# Mutating a minibinder against UPF0147 protein ENN26_00125

A tryptophan stands out on one helical face of UPF0147 protein ENN26_00125 from *Thermofilum adornatum*, with nonpolar and charged side chains nearby. The starting design, a 73-residue minibinder, meets this face with its third and fourth helices. All structures here, and all changes in binding, are computed predictions that no measurement has confirmed.

Target sequence: MGEVVPQIKNAIELLKQIADDRGVPRNIRRVATESIEVLMNPEMTPGLKAATVISKLDEISMDPNTPLFARTKIWQIVSLLEQVKD

Starting binder: PSLAERLRRAIEAGDLEALASFPSDEEMKEPMAGRLRIYARRALRSGSEEDIRKARRQAESALEHLEYIEANQ

This is the structural model for those sequences.
């Protein structure tokens, strides 16, 4: 359970792009930052990390105020995290 | 008809079964189809207005993206 999960590593990289993008609304950048913190939490299994972040990201992907370019990146991240199993 | 047109027609008709069987990620190469199918299947199982609303919102979100992709082909 301490091994690196490539899908989580890649998800963190994409989330950082959202978190650092000033063209993304502040509330969405905050969700990205919080998601990174979840994915880096050593007290959670990879599957729990992924499920928690997927739930957060689904909510903002349904939000009409989320710009299209952010939604595309969000769906890419969700796709990566769906591959994570315990 | 294009994937965007098929999705638009399903949304306008309120056709949850069409949404639940929307083309796979492999067929359209886009991960949003999986999210849409999950929400559509949930709405079919529960029948609740909340789940139907969420499925419609996922479908509308996906349609906007698909229209962008098709416009840039």
């Amino acid at each position: 359970m301490g091994e690196v999960v490539p899908q989580i590593k890649n998800a963190i990289e994409l989330l950082k792009q959202i978190a650092d993008d000033r063209g993304v609304p502040r509330n969405i950048r905050r969700v990205a930052t919080e998601s990174i913190e979840v994915l880096m939490n050593p007290e959670m299994t990879p599957g729990l990390k992924a499920a928690t972040v997927i739930s957060k990201l689904d909510e903002i992907s349904m939000d009409p105020n989320t710009p299209l370019f952010a939604r595309t990146k969000i769906w890419q991240i969700v796709s990566l995290l769906e591959q994570v199993k315990d | 008809p294009s994937l965007a047109e098929r999705l638009r027609r399903a949304i306008e008709a309120g056709d949850l079964e069409a949404l639940a069987s929307f083309p796979s990620d492999e067929e359209m190469k886009e991960p949003m189809a999986g999210r849409l199918r999950i929400y559509a299947r949930r709405a079919l199982r529960s029948g609740s207005e909340e789940d139907i609303r969420k499925a419609r919102r996922q479908a509308e979100s996906a349609l906007e993206h698909l229209e962008y992709i098709e416009a840039n082909q």

Each step mutates the best design so far and is compared with it. Mutated residues always belong to the binder.

## Step 1: Pro31 to Leu

Pro31, in helix 3, rests against the target's Trp75 and Ser79. The leucine variant is predicted to bind worse. It has no reliable placement on the target, so its contacts are unknown, but proline's compact ring may suit this spot better than a projecting side chain.

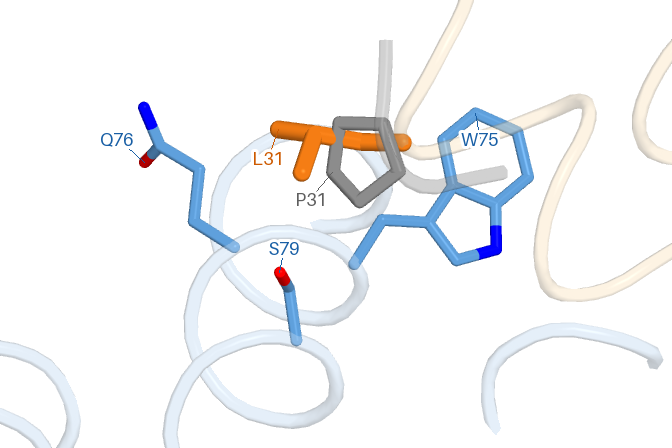
Pro31 to Leu near Trp75, Gln76 and Ser79, with the old side chain gray, the new one orange and target residues blue. Here and below, any dashes link polar atoms that lie close in one sampled model; the text follows the consensus of the predictions, so the two can differ.

## Step 2: Glu64 to Arg

Glu64, in helix 4, touches the target's Leu68 and forms a salt bridge with its Arg71. The calculation disfavors arginine and leaves the binding mode uncertain. Reversing the charge probably turns attraction to Arg71 into repulsion.

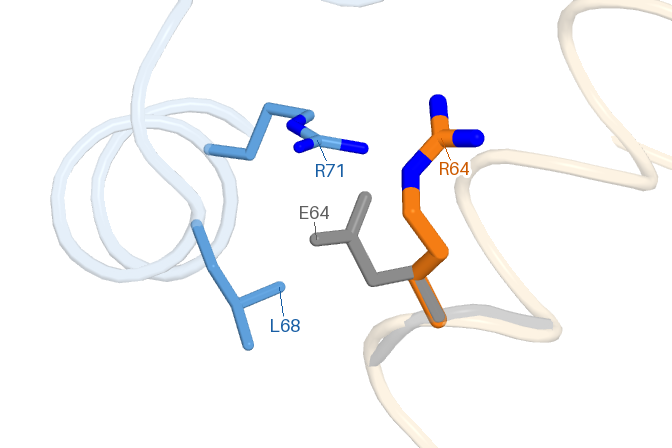
Glu64 to Arg, overlaid on the earlier pose, with target Leu68 and Arg71.

## Step 3: Tyr39 to Met, Lys54 to Ala, Ser61 to Met

Tyr39, in helix 3, hydrogen bonds to target Asp58 and touches both it and Met62. In helix 4, Lys54 grazes Met62, while the binder's Ser61 hydrogen bonds to target Arg71 and the backbone of the target's own Ser61.

Together the mutations are predicted to impair binding, and no dependable pose emerges. Losing both hydroxyl groups may matter, but the three effects cannot be separated.

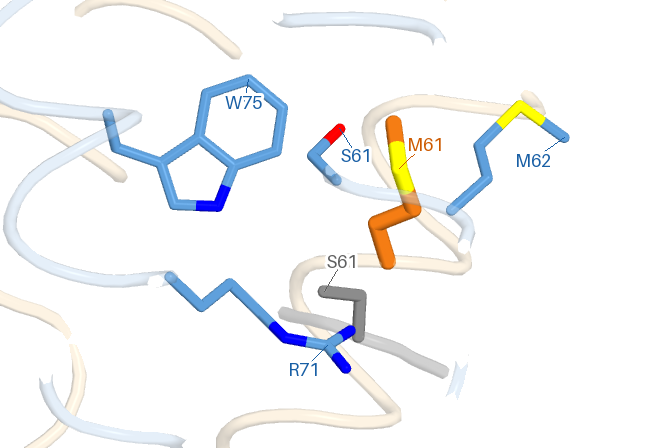
Binder Ser61 to Met, with target Ser61, Met62, Arg71 and Trp75.

## Step 4: Gln58 to Met

Gln58, in helix 4, hydrogen bonds to target Ser61 and lies against Met62. With methionine, the design is predicted to bind far more tightly. Met58 contacts target Asp58 and Met62, and binder Lys54 gains a salt bridge to Glu59. A flexible nonpolar chain beside Met62 seems to be worth more than the lost hydrogen bond. Met58 is carried forward.

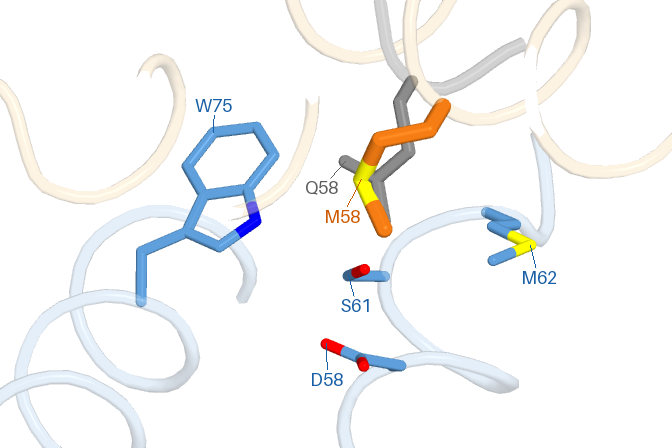
Gln58 to Met, with target Asp58, Ser61, Met62 and Trp75.

## Step 5: Arg35 to Trp, Glu64 to Ile, Tyr68 to Val

Arg35, in helix 3, forms salt bridges with target Asp58 and Glu82 and touches Val78. Glu64 pairs with target Arg71 and, like Tyr68 in helix 4, contacts Leu68.

This variant is predicted to bind much worse and cannot be placed with confidence. Giving up the charge pairs is a plausible cause, though no single mutation can be blamed.

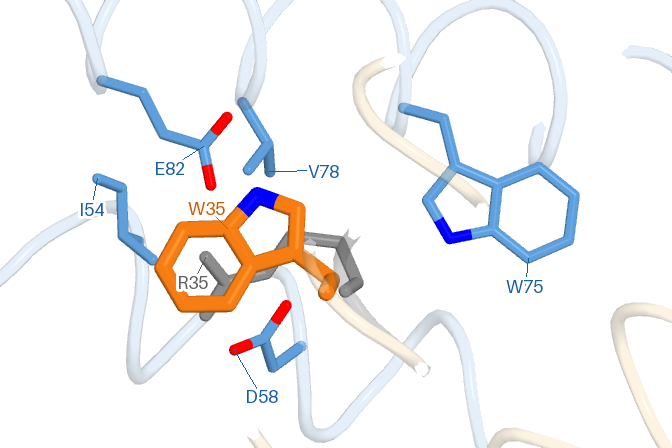
Arg35 to Trp, overlaid on the earlier pose, with target Ile54, Asp58, Trp75, Val78 and Glu82.

## Step 6: Lys54 to Glu

Lys54 now pairs with target Glu59 and touches Met62. Glutamate leaves predicted binding about the same. Glu54 sits near the like charge of Glu59, but binder Arg57 takes over the salt bridge, which may offset the cost. The best design so far keeps Lys54.

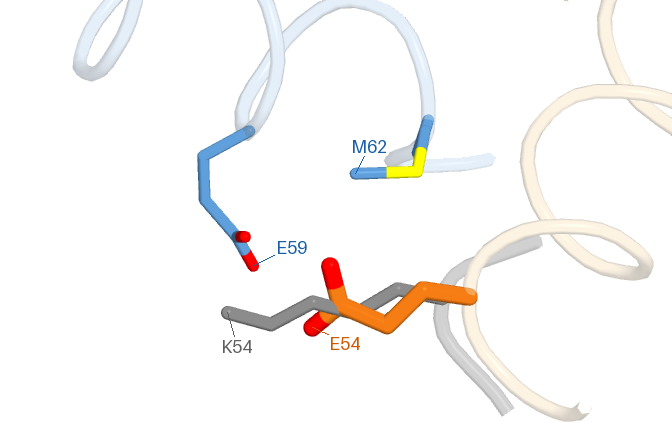
Lys54 to Glu, with target Glu59 and Met62.

## Step 7: Met58 to Glu

Met58 lies against target Asp58 and Met62. Glutamate is strongly disfavored by the calculation, which finds no settled pose. The mutation probably sacrifices nonpolar contact while putting a negative charge beside Asp58.

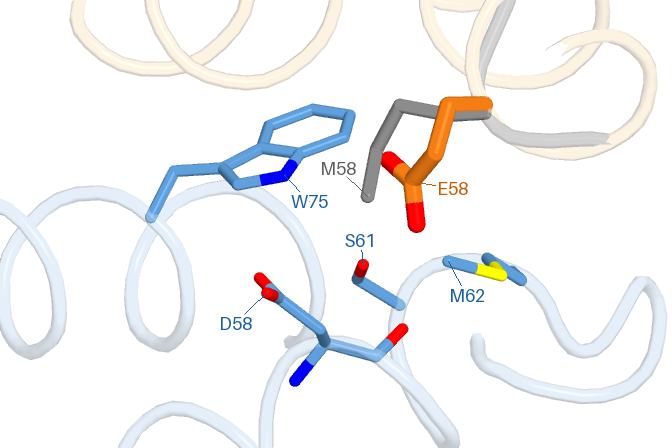
Met58 to Glu, overlaid on the earlier pose, with target Asp58, Ser61, Met62 and Trp75.

## Step 8: Arg35 to Tyr

Arg35 links the target's Asp58 and Glu82 and contacts Val78. Changing it alone is predicted to impair binding severely. The variant's position is uncertain, but a neutral ring presumably cannot replace a long, positive side chain between two acids, a reading consistent with step 5.

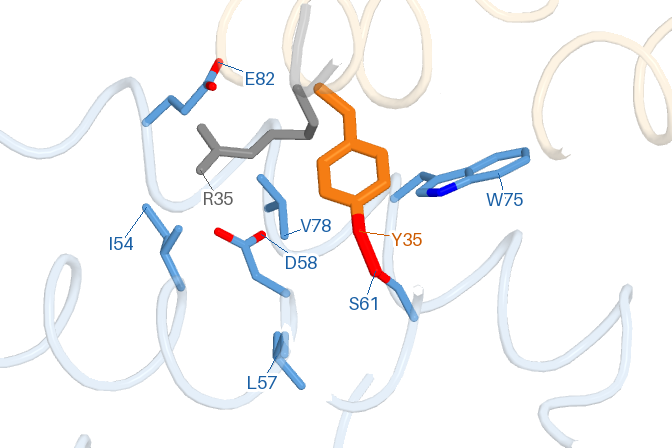
Arg35 to Tyr, with target Ile54, Leu57, Asp58, Ser61, Trp75, Val78 and Glu82.

## Step 9: Pro31 to Tyr

Pro31 sits on target Trp75 and Ser79. The tyrosine variant is predicted to bind far more weakly. Tyr31 reaches the same partners, while binder Glu64 loses touch with Leu68. The larger side chain may shift how the binder sits.

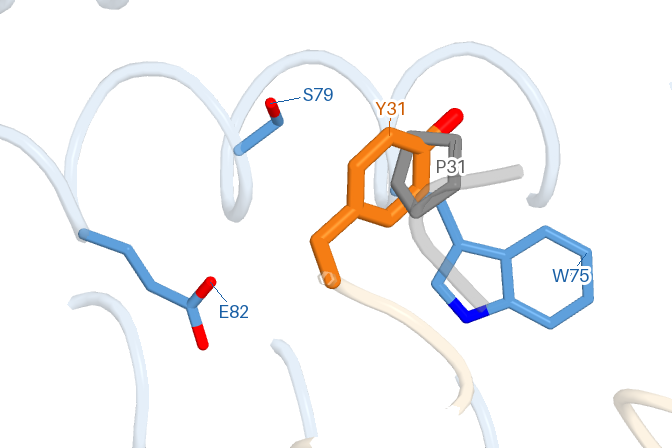
Pro31 to Tyr, with target Trp75, Ser79 and Glu82.

## Step 10: Tyr39 to Lys, Glu64 to Ile, His65 to Glu

Tyr39 contacts target Asp58 and Met62, Glu64 contacts Arg71 and Leu68, and His65, in helix 4, leans on Trp75. The calculation strongly disfavors the combination and yields no trustworthy arrangement. Losing the Arg71 salt bridge and placing an acid against Trp75 could both contribute, but neither is isolated.

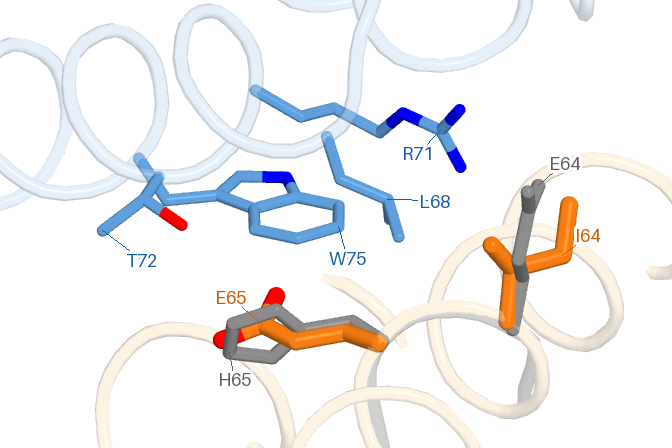
His65 to Glu and Glu64 to Ile, overlaid on the earlier pose, with target Leu68, Arg71, Thr72 and Trp75.

## Step 11: Tyr39 to Met

Tyr39 hydrogen bonds to target Asp58 and touches Asp58 and Met62. Methionine, now tried alone, is predicted to bind worse. Met39 retains only Met62, although binder Pro31 gains contact with Gln76 and Met58 with Trp75. The Asp58 interaction is lost, but the contacts do not establish that as the cause.

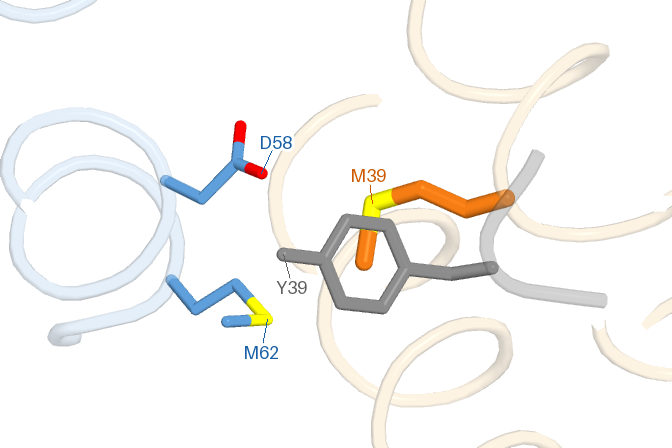
Tyr39 to Met, with target Asp58 and Met62.

## Step 12: Ser61 to Glu

The binder's Ser61 hydrogen bonds to the target's Ser61 backbone and to Arg71, using its own backbone as well for the latter. Glutamate is predicted to impair binding greatly, and the pose becomes unreliable. Although an acid could pair with Arg71, this close approach probably needs a small side chain, which would also fit step 3.

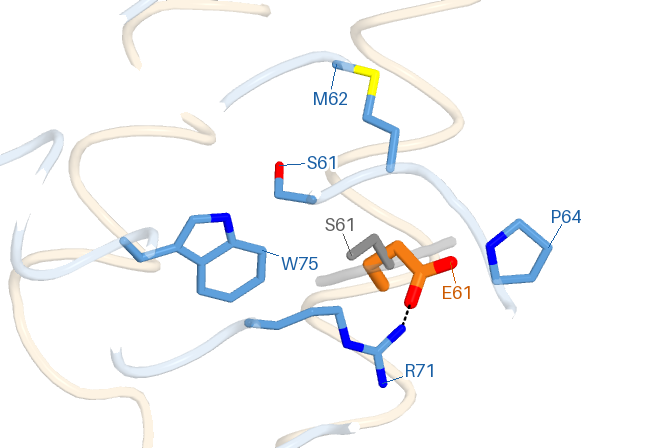
Binder Ser61 to Glu, with target Ser61, Met62, Pro64, Arg71 and Trp75.

## Step 13: Met58 to Tyr

Met58 contacts target Asp58 and Met62. With tyrosine there, the design is predicted to bind much more weakly. No clear pose results; a broad, rigid ring may not fit where methionine can bend.

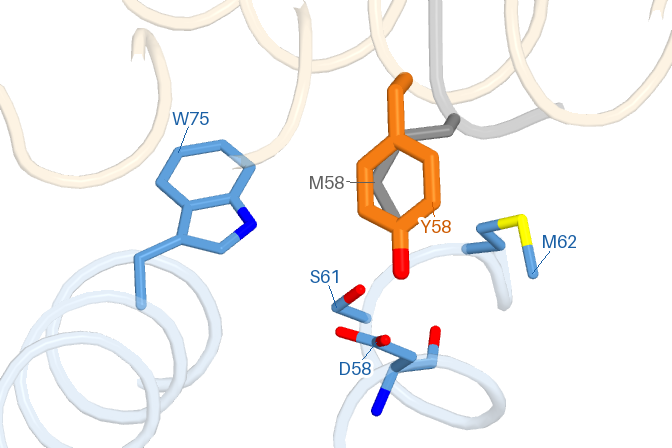
Met58 to Tyr, with target Asp58, Ser61, Met62 and Trp75.

## Step 14: Pro31 to Ile

Pro31 meets target Trp75 and Ser79. Isoleucine is heavily disfavored by the calculation. It keeps both contacts; elsewhere, binder Met28 reaches Gln76 and His65 hydrogen bonds to Thr72, while the salt bridge from Lys54 to Glu59 disappears. These exchanges do not explain so large a drop. With leucine and tyrosine also disfavored, proline's shape or backbone constraint probably matters.

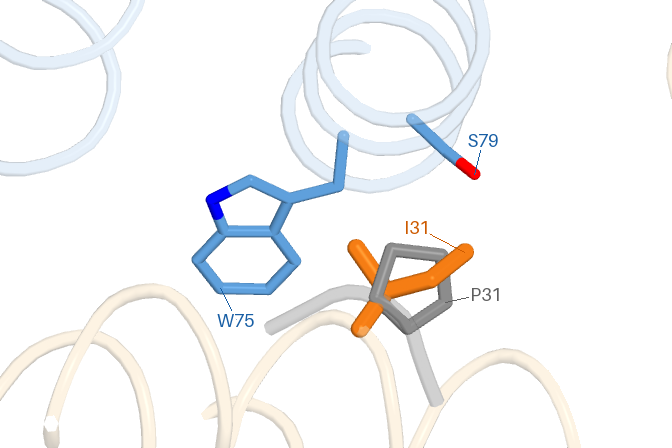
Pro31 to Ile, with target Trp75 and Ser79.

## Step 15: Glu12 to Arg, Lys29 to Tyr, His65 to Phe

Glu12 in helix 1 and Lys29 in helix 3 have no lasting target contact, while His65 touches Trp75. The triple mutant is predicted to bind far better, and all three mutations are carried forward.

Phe65 covers target Thr72 as well as Trp75, whereas Arg12 and Tyr29 still make no consistent contact. Binder Pro31 gains Gln76, Arg35 gains Trp75, and Arg57 pairs with Glu59 as Lys54 lets go of Glu59 and Met62. A nonpolar ring plausibly suits the tryptophan, but this step cannot apportion credit.

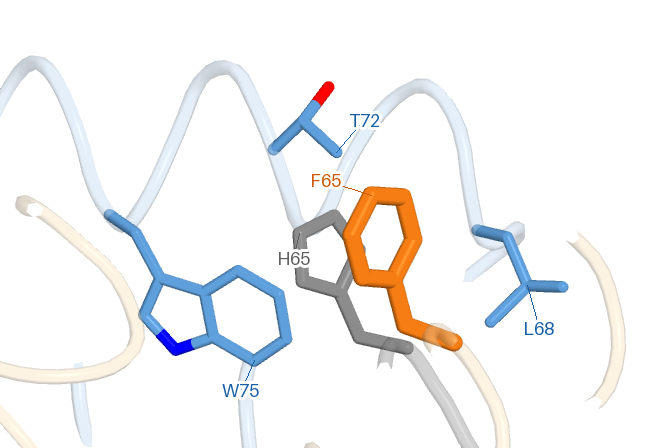
His65 to Phe, with target Leu68, Thr72 and Trp75.

## Step 16: Met58 to Ile

Met58 still touches target Asp58 and Met62. The isoleucine variant is predicted to bind more weakly. Ile58 keeps only Met62, suggesting that nonpolar character is not enough and that a shorter, branched chain lacks methionine's reach.

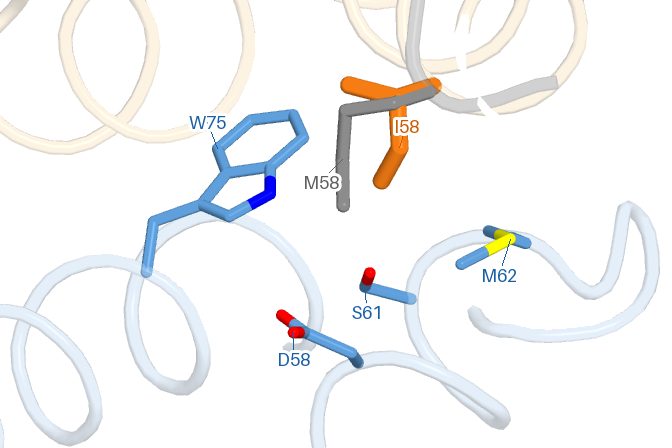
Met58 to Ile, with target Asp58, Ser61, Met62 and Trp75.

## Step 17: Tyr39 to Leu

Tyr39 now touches and hydrogen bonds to target Asp58. Leucine is predicted to improve binding and is carried forward. Leu39 only brushes Asp58 and Met62, but binder Lys54 moves against Asp58 in a salt bridge, Ile38 meets Glu82, and Arg35 leaves Trp75.

The gain may be indirect, with Lys54 replacing tyrosine as a partner for Asp58. Methionine also removed the hydrogen bond in step 11, in an earlier design, but no such replacement appeared.

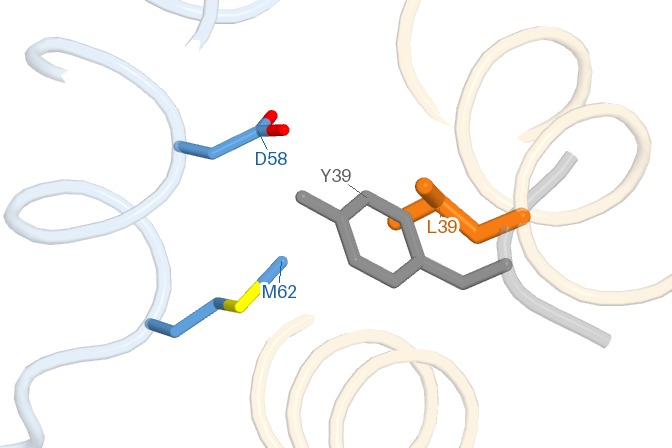
Tyr39 to Leu, with target Asp58 and Met62.

## Step 18: Met58 to Phe

Met58 now lies against target Met62 and Trp75. Phenylalanine is predicted to bind far worse. It touches the same residues, and binder Pro31 gains Ser79, so the contacts offer no explanation. As with tyrosine, a rigid ring may fit poorly.

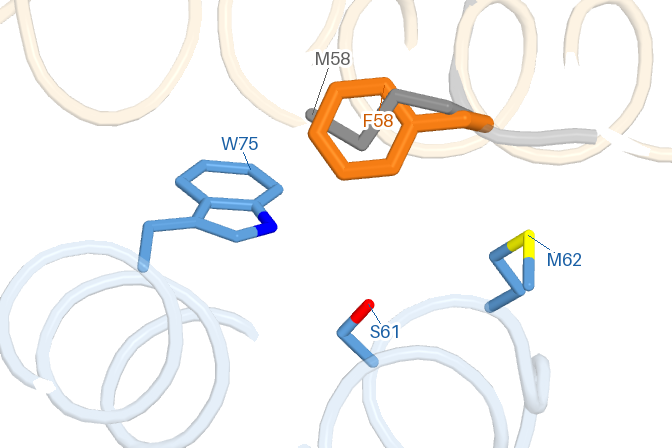
Met58 to Phe, with target Ser61, Met62 and Trp75.

## Step 19: Phe65 to His

Phe65 spans target Thr72 and Trp75. Restoring histidine is predicted to impair binding. His65 holds only Trp75, so the larger, less polar ring probably covers this patch better. The reversal isolates a benefit from Phe65, though it need not account for the whole gain in step 15.

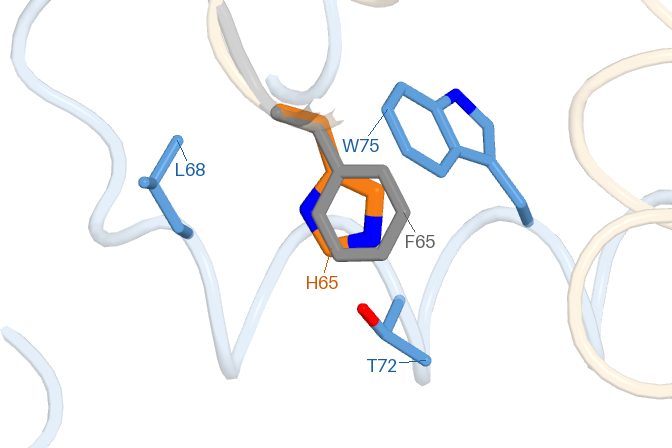
Phe65 to His, with target Leu68, Thr72 and Trp75.

## The resulting design

The best design overall comes from step 17 and carries Glu12 to Arg, Lys29 to Tyr, Tyr39 to Leu, Gln58 to Met and His65 to Phe. It is predicted to bind far better than the start, with a confidently modelled interface.

Final binder: PSLAERLRRAIRAGDLEALASFPSDEEMYEPMAGRLRILARRALRSGSEEDIRKARRMAESALEFLEYIEANQ

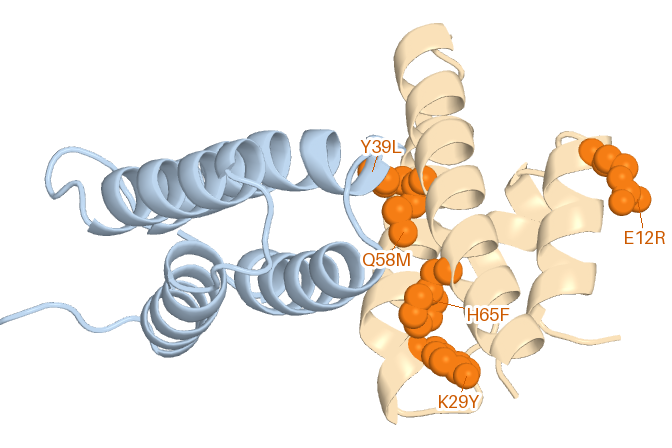
The whole final complex, with the target pale blue, the binder pale orange and side chains that differ from the start as orange spheres.

## What this target wants

The predictions favor nonpolar cover for the target's Trp75 and Met62. On the binder, that means proline at 31, flexible methionine at 58 and phenylalanine at 65, with Met32 also touching Trp75.

Around that core, they favor matched charges and a small polar residue. Binder Arg35 pairs with target Asp58 and Glu82, Glu64 pairs with Arg71, and Ser61 hydrogen bonds to Arg71 and the target backbone. Leucine is favored at 39, perhaps because Lys54 can then reach Asp58. Arg57 pairs with target Glu59, Ile38 touches Glu82 and Tyr68 touches Leu68, but none of these was mutated alone, nor were Arg12 and Tyr29.

The calculations argue against bulkier residues at 31 or 61, aromatic rings at 35 or 58, an acid or a branched chain at 58, and a positive charge at 64. They favor matching the shape of each spot, since a larger nonpolar side chain can keep the same partners and still be predicted to bind much worse.